The target is a Peptidase A2 domain-containing protein from Eubacteriales, and the chain shown may be only one domain of it. The A2 family consists of aspartic proteases related to the retroviral ones.

Target sequence: MSKILSMQLSNKSTKPVFTTITPANKQIKCLFDTGADMPVWCGSEGLLKIVFPKVELMNKKFLLGGFGRKAEIVDVYKIPEFIIKNEEDILTFQNLYIASSFDRNFGCDLILSATMFSHMDYSILNRMGNSSRLRIEYDRDVYYTQMILNQQRTGVVERIYSFASETEETMNDNI

The site has three parts. Strand residues Lys60 to Gly65, with Glu72 and Ile73, offer an edge to pair with. A helix from Val156 to Met171 offers a greasy face: Val156, Val157, Ile160, Phe163. Around them lie loops, including the glycine-rich turn Gly66 to Ala71 and the stretch Ile148 to Arg153.

The binder is a 63-residue minibinder: a long first helix, a short strand, then a second helix.

Starting binder: MTEEERDALIREGGEALIRLIEYYLGPGASYSLLQDLTAMDPEDLRAIIRASELMEERERRRR

Co-folded model of the target and the binder:
Amino acid sequence: MSKILSMQLSNKSTKPVFTTITPANKQIKCLFDTGADMPVWCGSEGLLKIVFPKVELMNKKFLLGGFGRKAEIVDVYKIPEFIIKNEEDILTFQNLYIASSFDRNFGCDLILSATMFSHMDYSILNRMGNSSRLRIEYDRDVYYTQMILNQQRTGVVERIYSFASETEETMNDNI
Amino acid sequence: MTEEERDALIREGGEALIRLIEYYLGPGASYSLLQDLTAMDPEDLRAIIRASELMEERERRRR
Repeated sequence: MSKILSMQLSNKSTKPVFTTITPANKQIKCLFDTGADMPVWCGSEGLLKIVFPKVELMNKKFLLGGFGRKAEIVDVYKIPEFIIKNEEDILTFQNLYIASSFDRNFGCDLILSATMFSHMDYSILNRMGNSSRLRIEYDRDVYYTQMILNQQRTGVVERIYSFASETEETMNDNI
Repeated sequence: MTEEERDALIREGGEALIRLIEYYLGPGASYSLLQDLTAMDPEDLRAIIRASELMEERERRRR
């Protein structure tokens, strides 16, 4: 039997932002972002460690672009346990991997990527006042996530490779 | 390759990739990009670095 998690969305933002309480009993703002490939921490590094005291820095560097900004080289952290909860329901993720883009003014502390919910049905219900909701249908109490491994080149990098090969050939021809 | 050499290559390759992205795709970030630099083949990172150098040389000649 599937369960429904319904999170009240902020009426102070045009984006689907909600608040949840972490296992360390700290409040954070989350942005649900179907355009994100990976979750992103936008708050300070200090706040990250306060909110998730067991967070681990991984030996990984990612190139992260988008979100209205130039691409940047970012670190990856592992959050051993992340929850989204309201008064009645709890949705739990184990081993959530996040990219760090510290001290960004995105109106949230943590961007949640659609990849976290890839096997779940979700919808945004736009209502007047404080009635807007993010609804998530899920069938397990705990989801285990893993970092995508062995992905060597994305489509953007493949396009850069193609351009670079053409540039090298042109330079060699004109020498 | 030592761990220090690998870390330097990742950082240098990532910076070169940023320059190439800006050159070919334009400044600003209306596109979504996520690339695991640590998982990239070292030879791919070196090729990207070389491509960035050639691009910069070509731009100097145009000026």

Its strand, Leu33 to Asp36, runs along the target's edge, while both helices lean on the target's helix. Every structure and every outcome here is a reasonable guess from computation, not a measurement. Each round edits the best design so far; a pair of edits predicted to help is kept, and any other is dropped.

Start on the first helix. Leu17 to Met is joined by Ser30 to Asp in the loop after it. Leu17 touches target Leu63, Val157 and Ile160; Ser30 touches nothing steadily. Is this variant better, worse, or the same as the best design so far?

Result: Better, by prediction, and both edits stay. Met17 keeps Leu63 and Ile160, Asp30 still has no steady contact, and the whole pose shifts. Binder Leu25 now reaches Val156, Met40 reaches Tyr161 and Ile48 reaches Ile160. That extra greasy contact may be the gain, but neither edit can claim it alone.

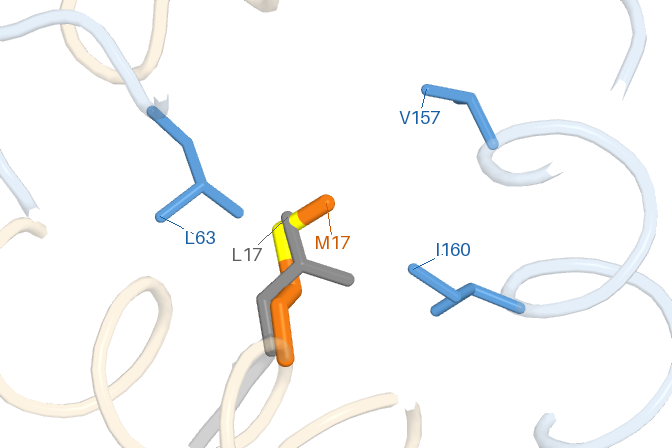
Leu17 to Met in close-up, old side chain gray and new one orange, beside target Leu63, Val157 and Ile160 in blue. Throughout, dashed lines are the polar contacts of just the one model drawn; some don't hold up in repeat predictions, and the text doesn't count them.

Now the strand. Gln35 to Pro comes with Thr38 to Trp. Gln35 pairs backbone to backbone with target Leu63 and touches Val157; Thr38 pairs with Lys61 and rests on Lys60. Does this variant bind less well than the best design so far?

Result: Yes, far less well, the model predicts. It finds no trustworthy placement for the binder. Proline has no backbone N-H to give, which probably hurts in a paired strand, though Trp38 may share the blame.

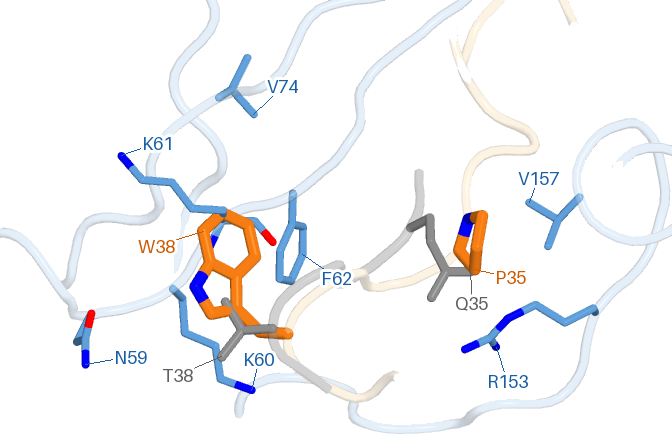
Gln35 to Pro and Thr38 to Trp, laid onto the earlier pose, near target Lys60, Lys61, Phe62 and Val157.

Next, Tyr31 to Arg and Asp36 to Glu. Tyr31 lies against target Gly65, Gly66 and Val156. Asp36 touches Phe62 and forms a salt bridge with Lys60. What is the binding consequence?

Result: Decline, and a large one by prediction. The pose is again lost. Glu36 keeps its negative charge, but Arg31 brings a positive one towards a turn that already holds target Arg69 and Lys70, a plausible source of trouble.

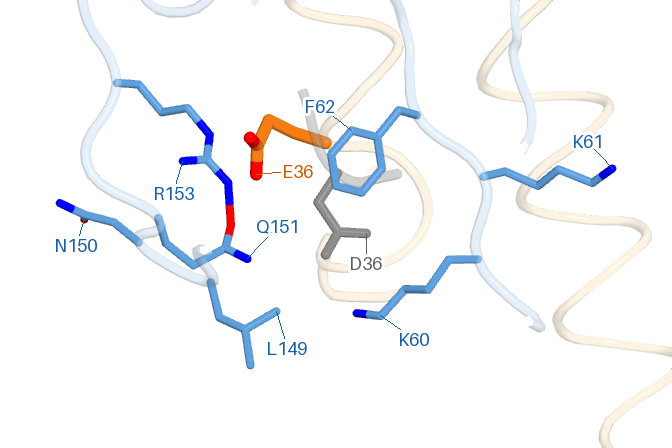
Asp36 to Glu, laid onto the earlier pose, near target Lys60, Phe62 and Gln151.

Go back to position 35 with Gln35 to Val, alongside Ala51 to Phe on the second helix. Gln35 has its Leu63 pairing and its Val157 contact; Ala51 sits on target Ala164 and Thr167. Is the effect on affinity positive, negative, or null?

Result: Negative, in the prediction. Val35 keeps the pairing but loses Val157. Phe51 adds Ile160 and Phe163, yet binder Ile21, Leu25 and Met40 each lose a contact. Perhaps the bulk at 51 pushes neighbours out of place.

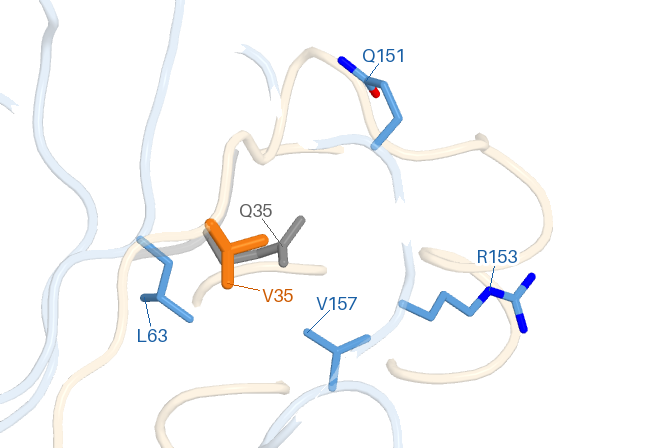
Gln35 to Val near target Leu63, Gln151 and Val157.

What about a charge in the strand? Leu34 to Asp is paired with Thr38 to Gln. Leu34 covers target Asp37, Met38 and Phe62; Thr38 holds Lys60 and Lys61. Judge the variant: does binding drop?

Result: Yes, it is predicted to drop a long way, with no dependable pose. Asp34 would set a negative charge beside target Asp37, and like charges repel. Gln38 is untested on its own.

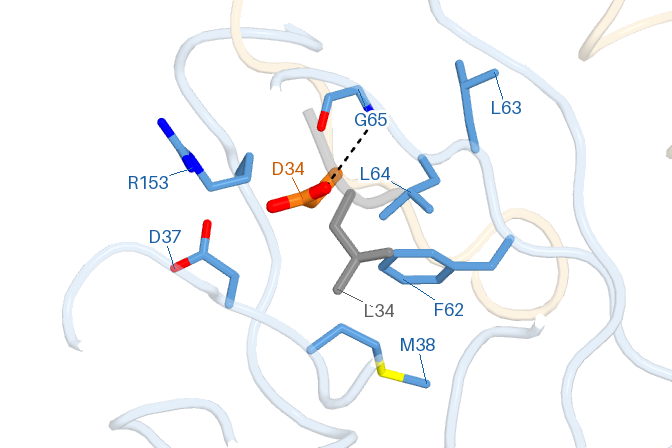
Leu34 to Asp near target Asp37, Met38 and Phe62.

A gentler pair follows: Leu25 to Ile, late in the first helix, and Ala39 to Gln in the loop after the strand. Leu25 touches target Val156; Ala39 only grazes Lys60. Does this variant bind more tightly than the best design so far?

Result: No, less tightly, according to the model. Ile25 keeps Val156 and adds Arg159, and Gln39 skims Leu149, Asn150 and Gln151. Meanwhile binder Ile48 loses Ile160 and Ala51 loses Thr167. Those losses may matter, but the contacts don't show which edit causes them.

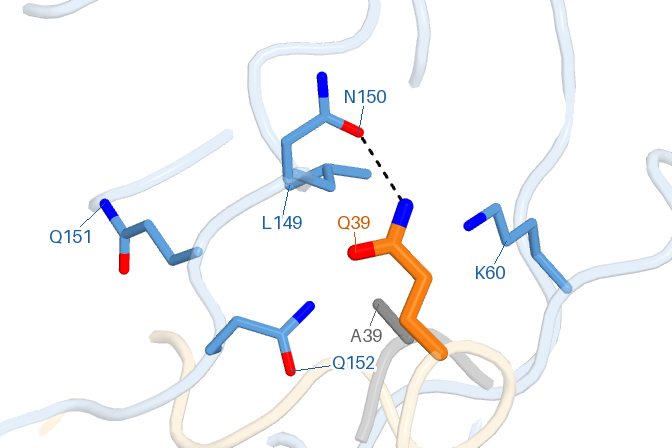
Ala39 to Gln near target Lys60, Asn150 and Gln151.

Leu37, just past the strand, pairs with target Lys61 and nestles among Lys61, Phe62, Leu63 and Ile73. It becomes Leu37 to Tyr, with Asp44 to Glu on the second helix, where Asp44 touches Tyr161. Better, worse, or the same?

Result: Far worse, as predicted, with no reliable pose. Glu44 keeps the charge, so the larger, more polar Tyr37 is the likelier problem, though the round doesn't separate them.

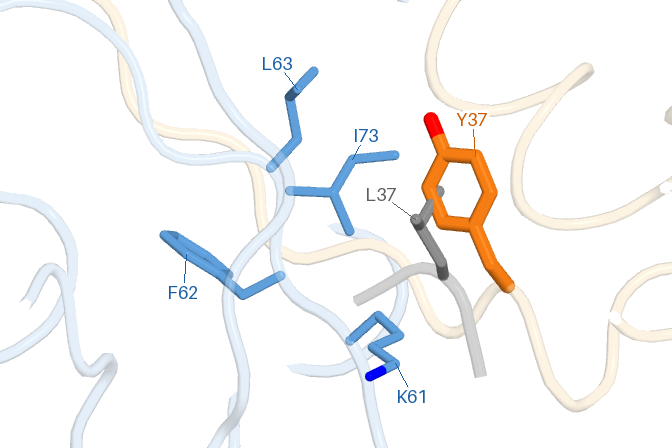
Leu37 to Tyr near target Lys61, Phe62, Leu63 and Ile73.

Two neighbours on the strand change next: Leu34 to Val and Gln35 to Phe. Leu34 touches target Asp37, Met38 and Phe62; Gln35 pairs with Leu63 and touches Val157. Does the variant bind less well?

Result: No, it is predicted to bind better, and both edits stay. Val34 keeps its contacts and adds Ile148. Phe35 keeps the pairing and Val157 and adds Gln151. Binder Ser32 also gains a hydrogen bond to Asp37, and Met55 reaches Phe163. A large aromatic ring probably covers this patch more fully, though Val34 may contribute.

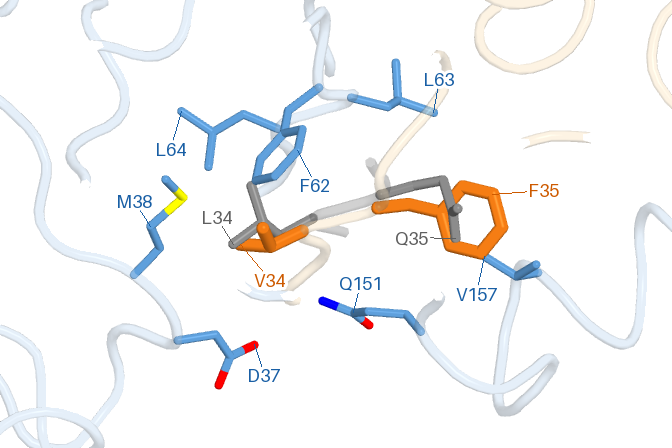
Leu34 to Val and Gln35 to Phe near target Asp37, Phe62, Gln151 and Val157.

How much does one hydroxyl matter? Phe35 to Tyr is tried with Met17 to Lys. Phe35 has the contacts just described; Met17 touches target Leu63 and Ile160. A verdict on the consequence?

Result: Decline, predicted to be severe, with the pose gone. Lys17 would put a charge among greasy residues, a likely cost. The hydroxyl's own effect stays unknown.

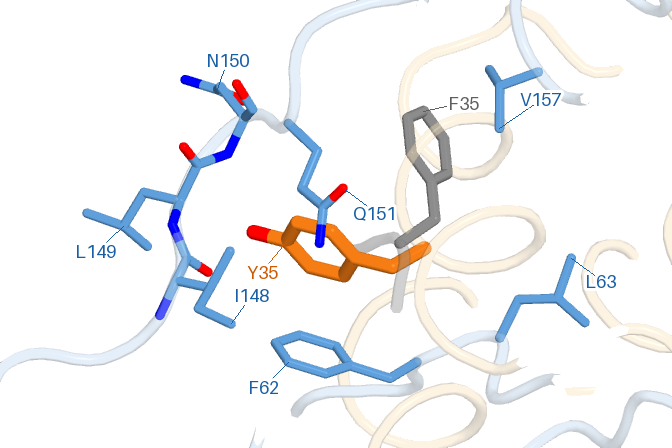
Phe35 to Tyr, laid onto the earlier pose, near target Leu63, Gln151 and Val157.

Now Gly14 to Phe on the first helix and Leu54 to Arg on the second. Gly14 brushes target Leu63 and Ile73; Leu54 touches Thr167. Is the effect positive, negative, or null?

Result: Negative, and strongly so in the prediction, with no settled pose. Gly14 has no side chain, so a phenyl ring there may simply not fit. Arg54 could also contribute.

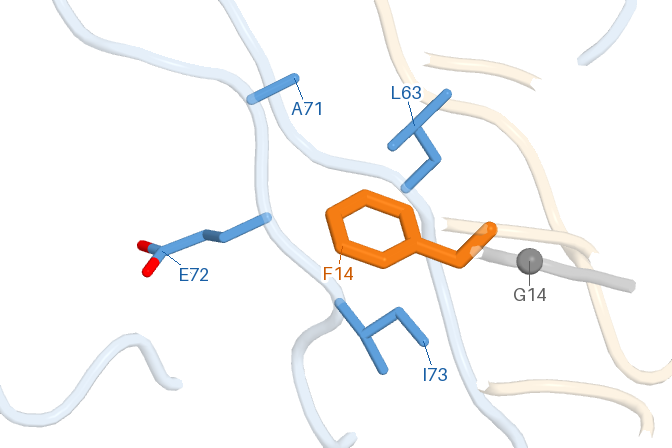
Gly14 to Phe near target Leu63, Ala71 and Ile73.

Return to the turn with Glu22 to Ser and Tyr31 to Trp. Glu22 forms a salt bridge with target Lys70. Tyr31 touches Gly65, and its side chain hydrogen-bonds to the backbone of Ala71. Does binding drop?

Result: Yes, sharply, the model says. Ser22 only grazes Lys70, and Trp31 is left with a backbone pairing to Gly66. Binder Ser32 and Leu54 pick up contacts without rescuing the design. The missing salt bridge is a reasonable suspect, since serine carries no charge.

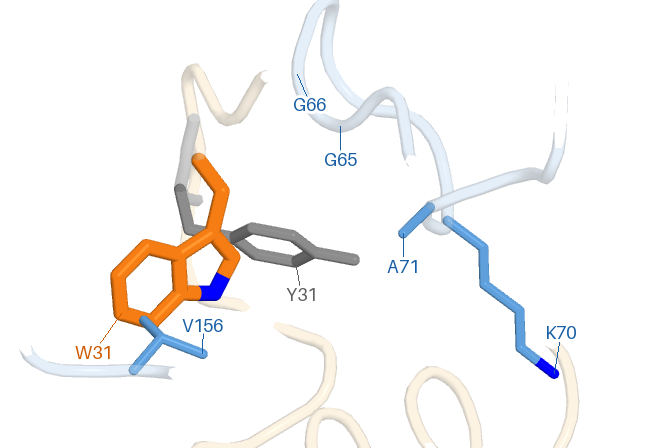
Tyr31 to Trp near target Gly65, Gly66, Lys70 and Ala71.

Ile10 to Tyr, near the start of the first helix, joins Ala39 to Met. Ile10 lies on target Lys61; Ala39 grazes Lys60. Does this bind more tightly?

Result: No, far less tightly by prediction. Tyr10 loses Lys61 and brushes Ile73, Met39 settles on Gln151, and binder Leu33 loses Gly65. Even a close approach between binder Arg11 and Lys61, two like charges, goes away. These small changes don't explain so large a fall.

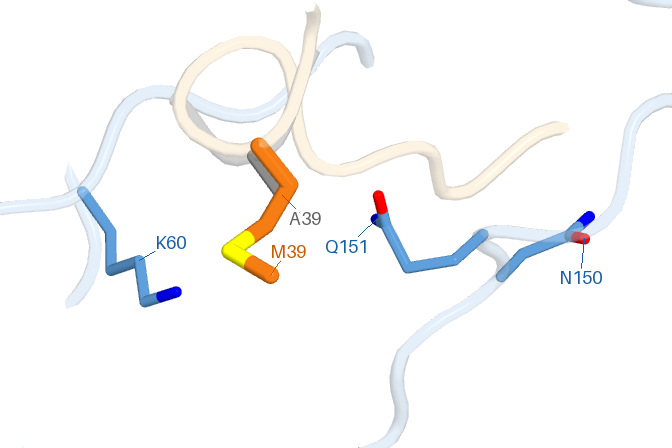
Ala39 to Met near target Lys60, Asn150 and Gln151.

Ser32 to Ala and Val34 to Arg come together. Ser32 hydrogen-bonds to target Asp37; Val34 touches Asp37, Met38, Phe62 and Ile148. Better, worse, or the same?

Result: Far worse, in the model's estimate. Arg34 loses Ile148 but gains Leu64, Thr154 and hydrogen bonds to the backbone of Arg153 and Thr154. Ala32 merely grazes its surroundings. Alanine's side chain cannot hydrogen-bond, which may explain part of the fall, but hardly all of it.

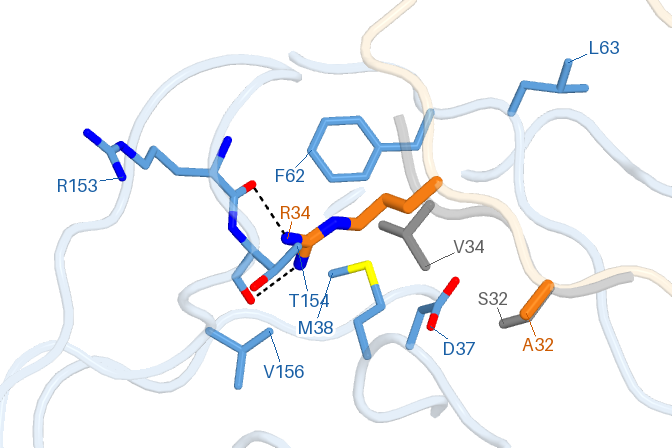
Val34 to Arg and Ser32 to Ala near target Asp37, Phe62, Arg153 and Thr154.

Ile18 to Lys, on the first helix, is paired with Tyr31 to Ile. Ile18 touches target Leu63, Lys70, Ala71 and Glu72; Tyr31 has Gly65 and Ala71. Does the variant bind less well?

Result: Yes, less well, by prediction. Lys18 keeps only Leu63 and adds Ile73, while Ile31 pairs with Gly66 through its backbone. Asp30 gains contacts with Gly66 and Gly68, so the turn isn't all loss. A charged Lys18 probably suits this mostly greasy spot poorly.

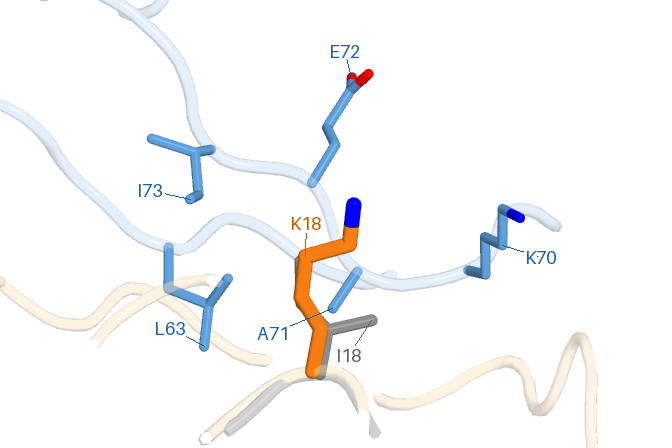
Ile18 to Lys near target Leu63, Lys70, Glu72 and Ile73.

Can Leu37 take a similar greasy residue? Leu37 to Met is tried with Arg50 to Gln. Leu37 holds target Lys61, Phe62, Leu63 and Ile73; Arg50, on the second helix, forms a salt bridge with Glu168. One word?

Result: Decline, again predicted to be large. Met37 keeps all but Ile73. Gln50 touches Met171 instead, and being neutral it cannot form the salt bridge, a likely part of the loss.

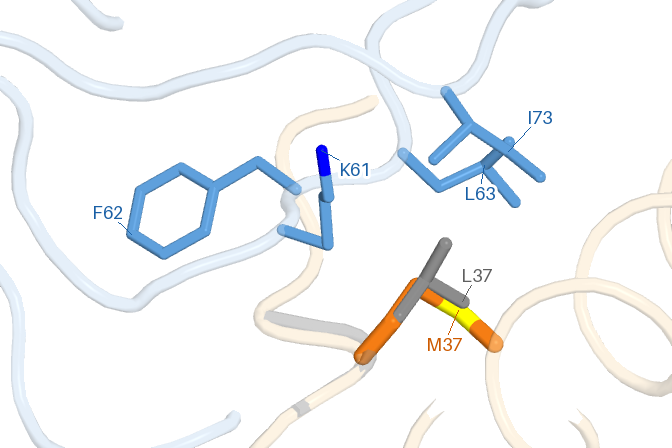
Leu37 to Met near target Lys61, Phe62, Leu63 and Ile73.

Ile10 to His now comes with Tyr24 to Trp. Ile10 lies on target Lys61, and Tyr24 on Arg159. Positive, negative, or null?

Result: Negative, and heavily so in the prediction. His10 only brushes Ile73. Trp24 keeps Arg159 and adds Ile160 and Phe163, but binder Leu25 loses Val156, possibly crowded out by the larger ring.

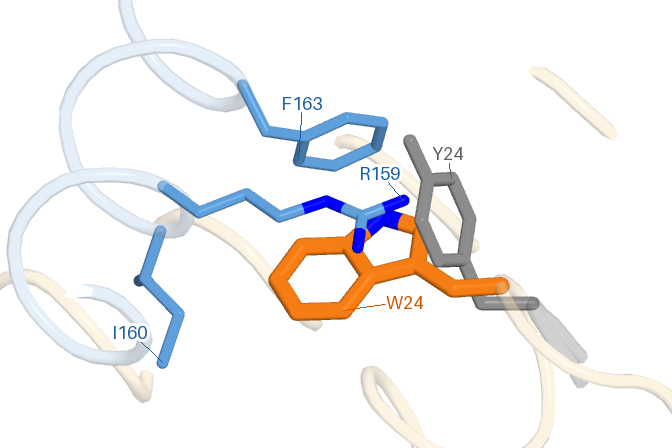
Tyr24 to Trp near target Arg159, Ile160 and Phe163.

Ala8 to Arg, far up the first helix, is tried with Tyr31 to Thr. Ala8 has no steady contact; Tyr31 has Gly65 and its hydrogen bond to Ala71. Does binding drop?

Result: No, it is predicted to climb, and both edits stay. Arg8 still touches nothing steadily. Thr31 pairs with Gly66 through its backbone, while Met17 gains Val157 and Tyr24 gains Val156 and Ile160. Ile18 and Glu22 give up packing against Lys70. A smaller residue at 31 may let the first helix settle better, though Arg8 can't be ruled out.

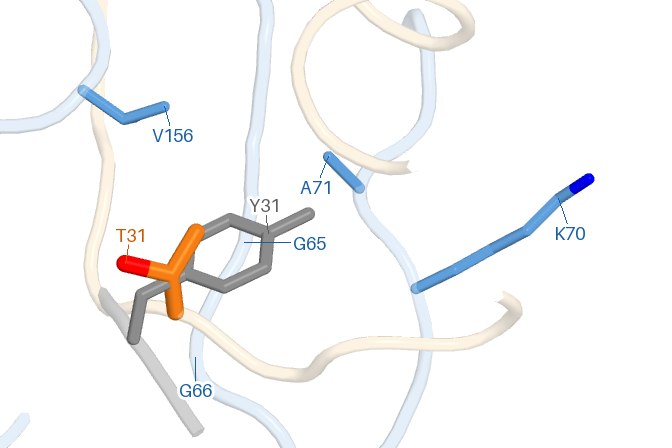
Tyr31 to Thr near target Gly65, Gly66, Ala71 and Val156.

Two greasy contacts on the first helix change at once: Ile21 to Tyr and Leu25 to Ala. Ile21 touches target Val156 and Ile160; Leu25 touches Val156. Does this bind more tightly?

Result: No, much less tightly, the model predicts. Tyr21 trades Ile160 for Ala71, and Ala25 only skims Val156. Tyr24 and Asp30 lose contacts as well. Alanine is probably too small to fill leucine's place.

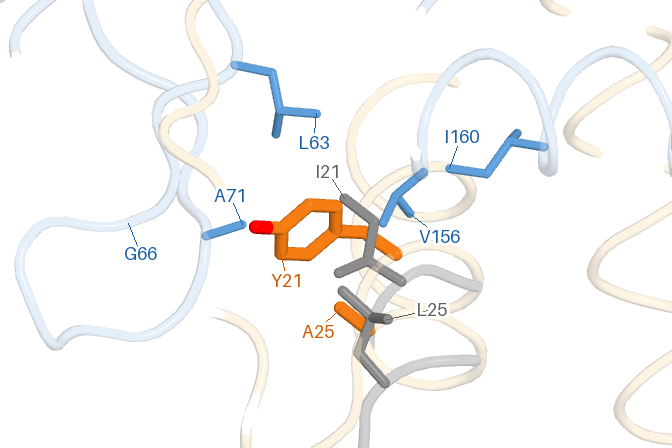
Ile21 to Tyr and Leu25 to Ala near target Ala71, Val156 and Ile160.

Finally, two acids are removed: Asp30 to Tyr and Asp36 to Gln. Asp30's side chain hydrogen-bonds to the backbone of target Gly66, Phe67 and Gly68. Asp36 has its salt bridge with Lys60, packing on Phe62 and a backbone hydrogen bond to Gln151. Better, worse, or the same?

Result: Far worse, by prediction. Tyr30 lies on Gly65 and Gly66 and bonds to the backbone of Arg69. Gln36 keeps Phe62 and Gln151 but not Lys60, and a neutral side chain cannot replace that salt bridge, a probable cost.

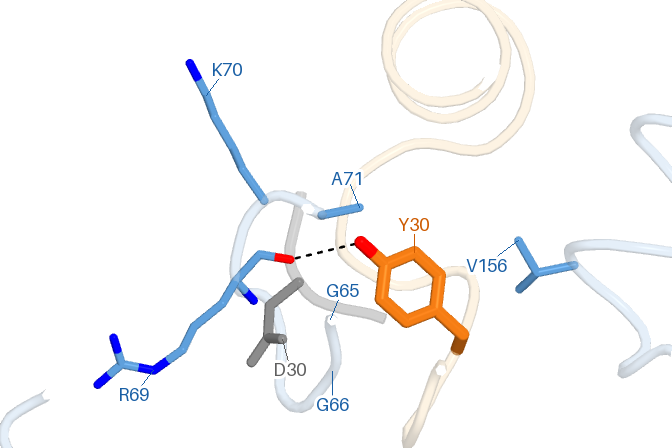
Asp30 to Tyr, with the old binder laid onto the new pose, near target Gly65, Gly66 and Arg69.

The overall best is therefore the design carrying Ala8 to Arg, Leu17 to Met, Ser30 to Asp, Tyr31 to Thr, Leu34 to Val and Gln35 to Phe. It is predicted to bind far better than the start, with a confidently modelled interface.

Final binder: MTEEERDRLIREGGEAMIRLIEYYLGPGADTSLVFDLTAMDPEDLRAIIRASELMEERERRRR

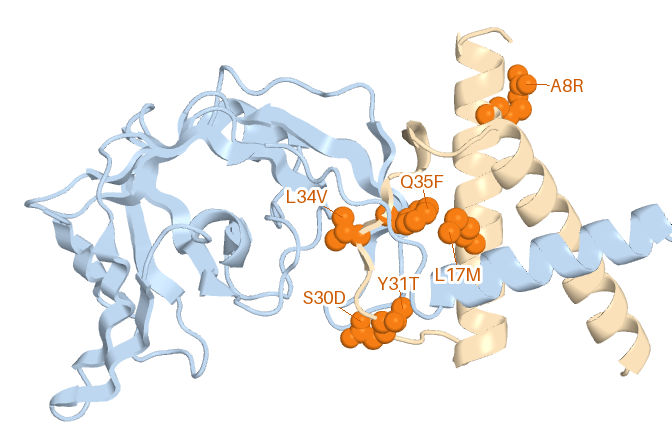
The whole final complex, target pale blue and binder pale orange, with side chains that differ from the start as orange spheres.

So what does this target want from a binder? Along its edge strand, the predictions favor an unbroken paired strand: Val34 over Met38 and Phe62, Phe35 over Gln151 and Val157, Asp36 facing Lys60, and Leu37 among Phe62, Leu63 and Ile73. Against its helix, they favor greasy residues at 17, 21, 25 and 48, with Tyr24 beside them and small Ala51 where the second helix comes close. At the rim they favor charge matched to charge: Glu22 to Lys70, Asp44 to Arg153, Arg50 to Glu168. At the glycine turn they favor Asp30, whose side chain meets the backbone, followed by a modest Thr31.

What should be avoided? The predictions speak against proline in the strand, charge at 17, 18 or 34, bulk at 14, and the loss of the acids at 22 and 36. Because edits always came in pairs, each of these is a leaning rather than a proven rule, and only experiment can show whether any of these designs binds.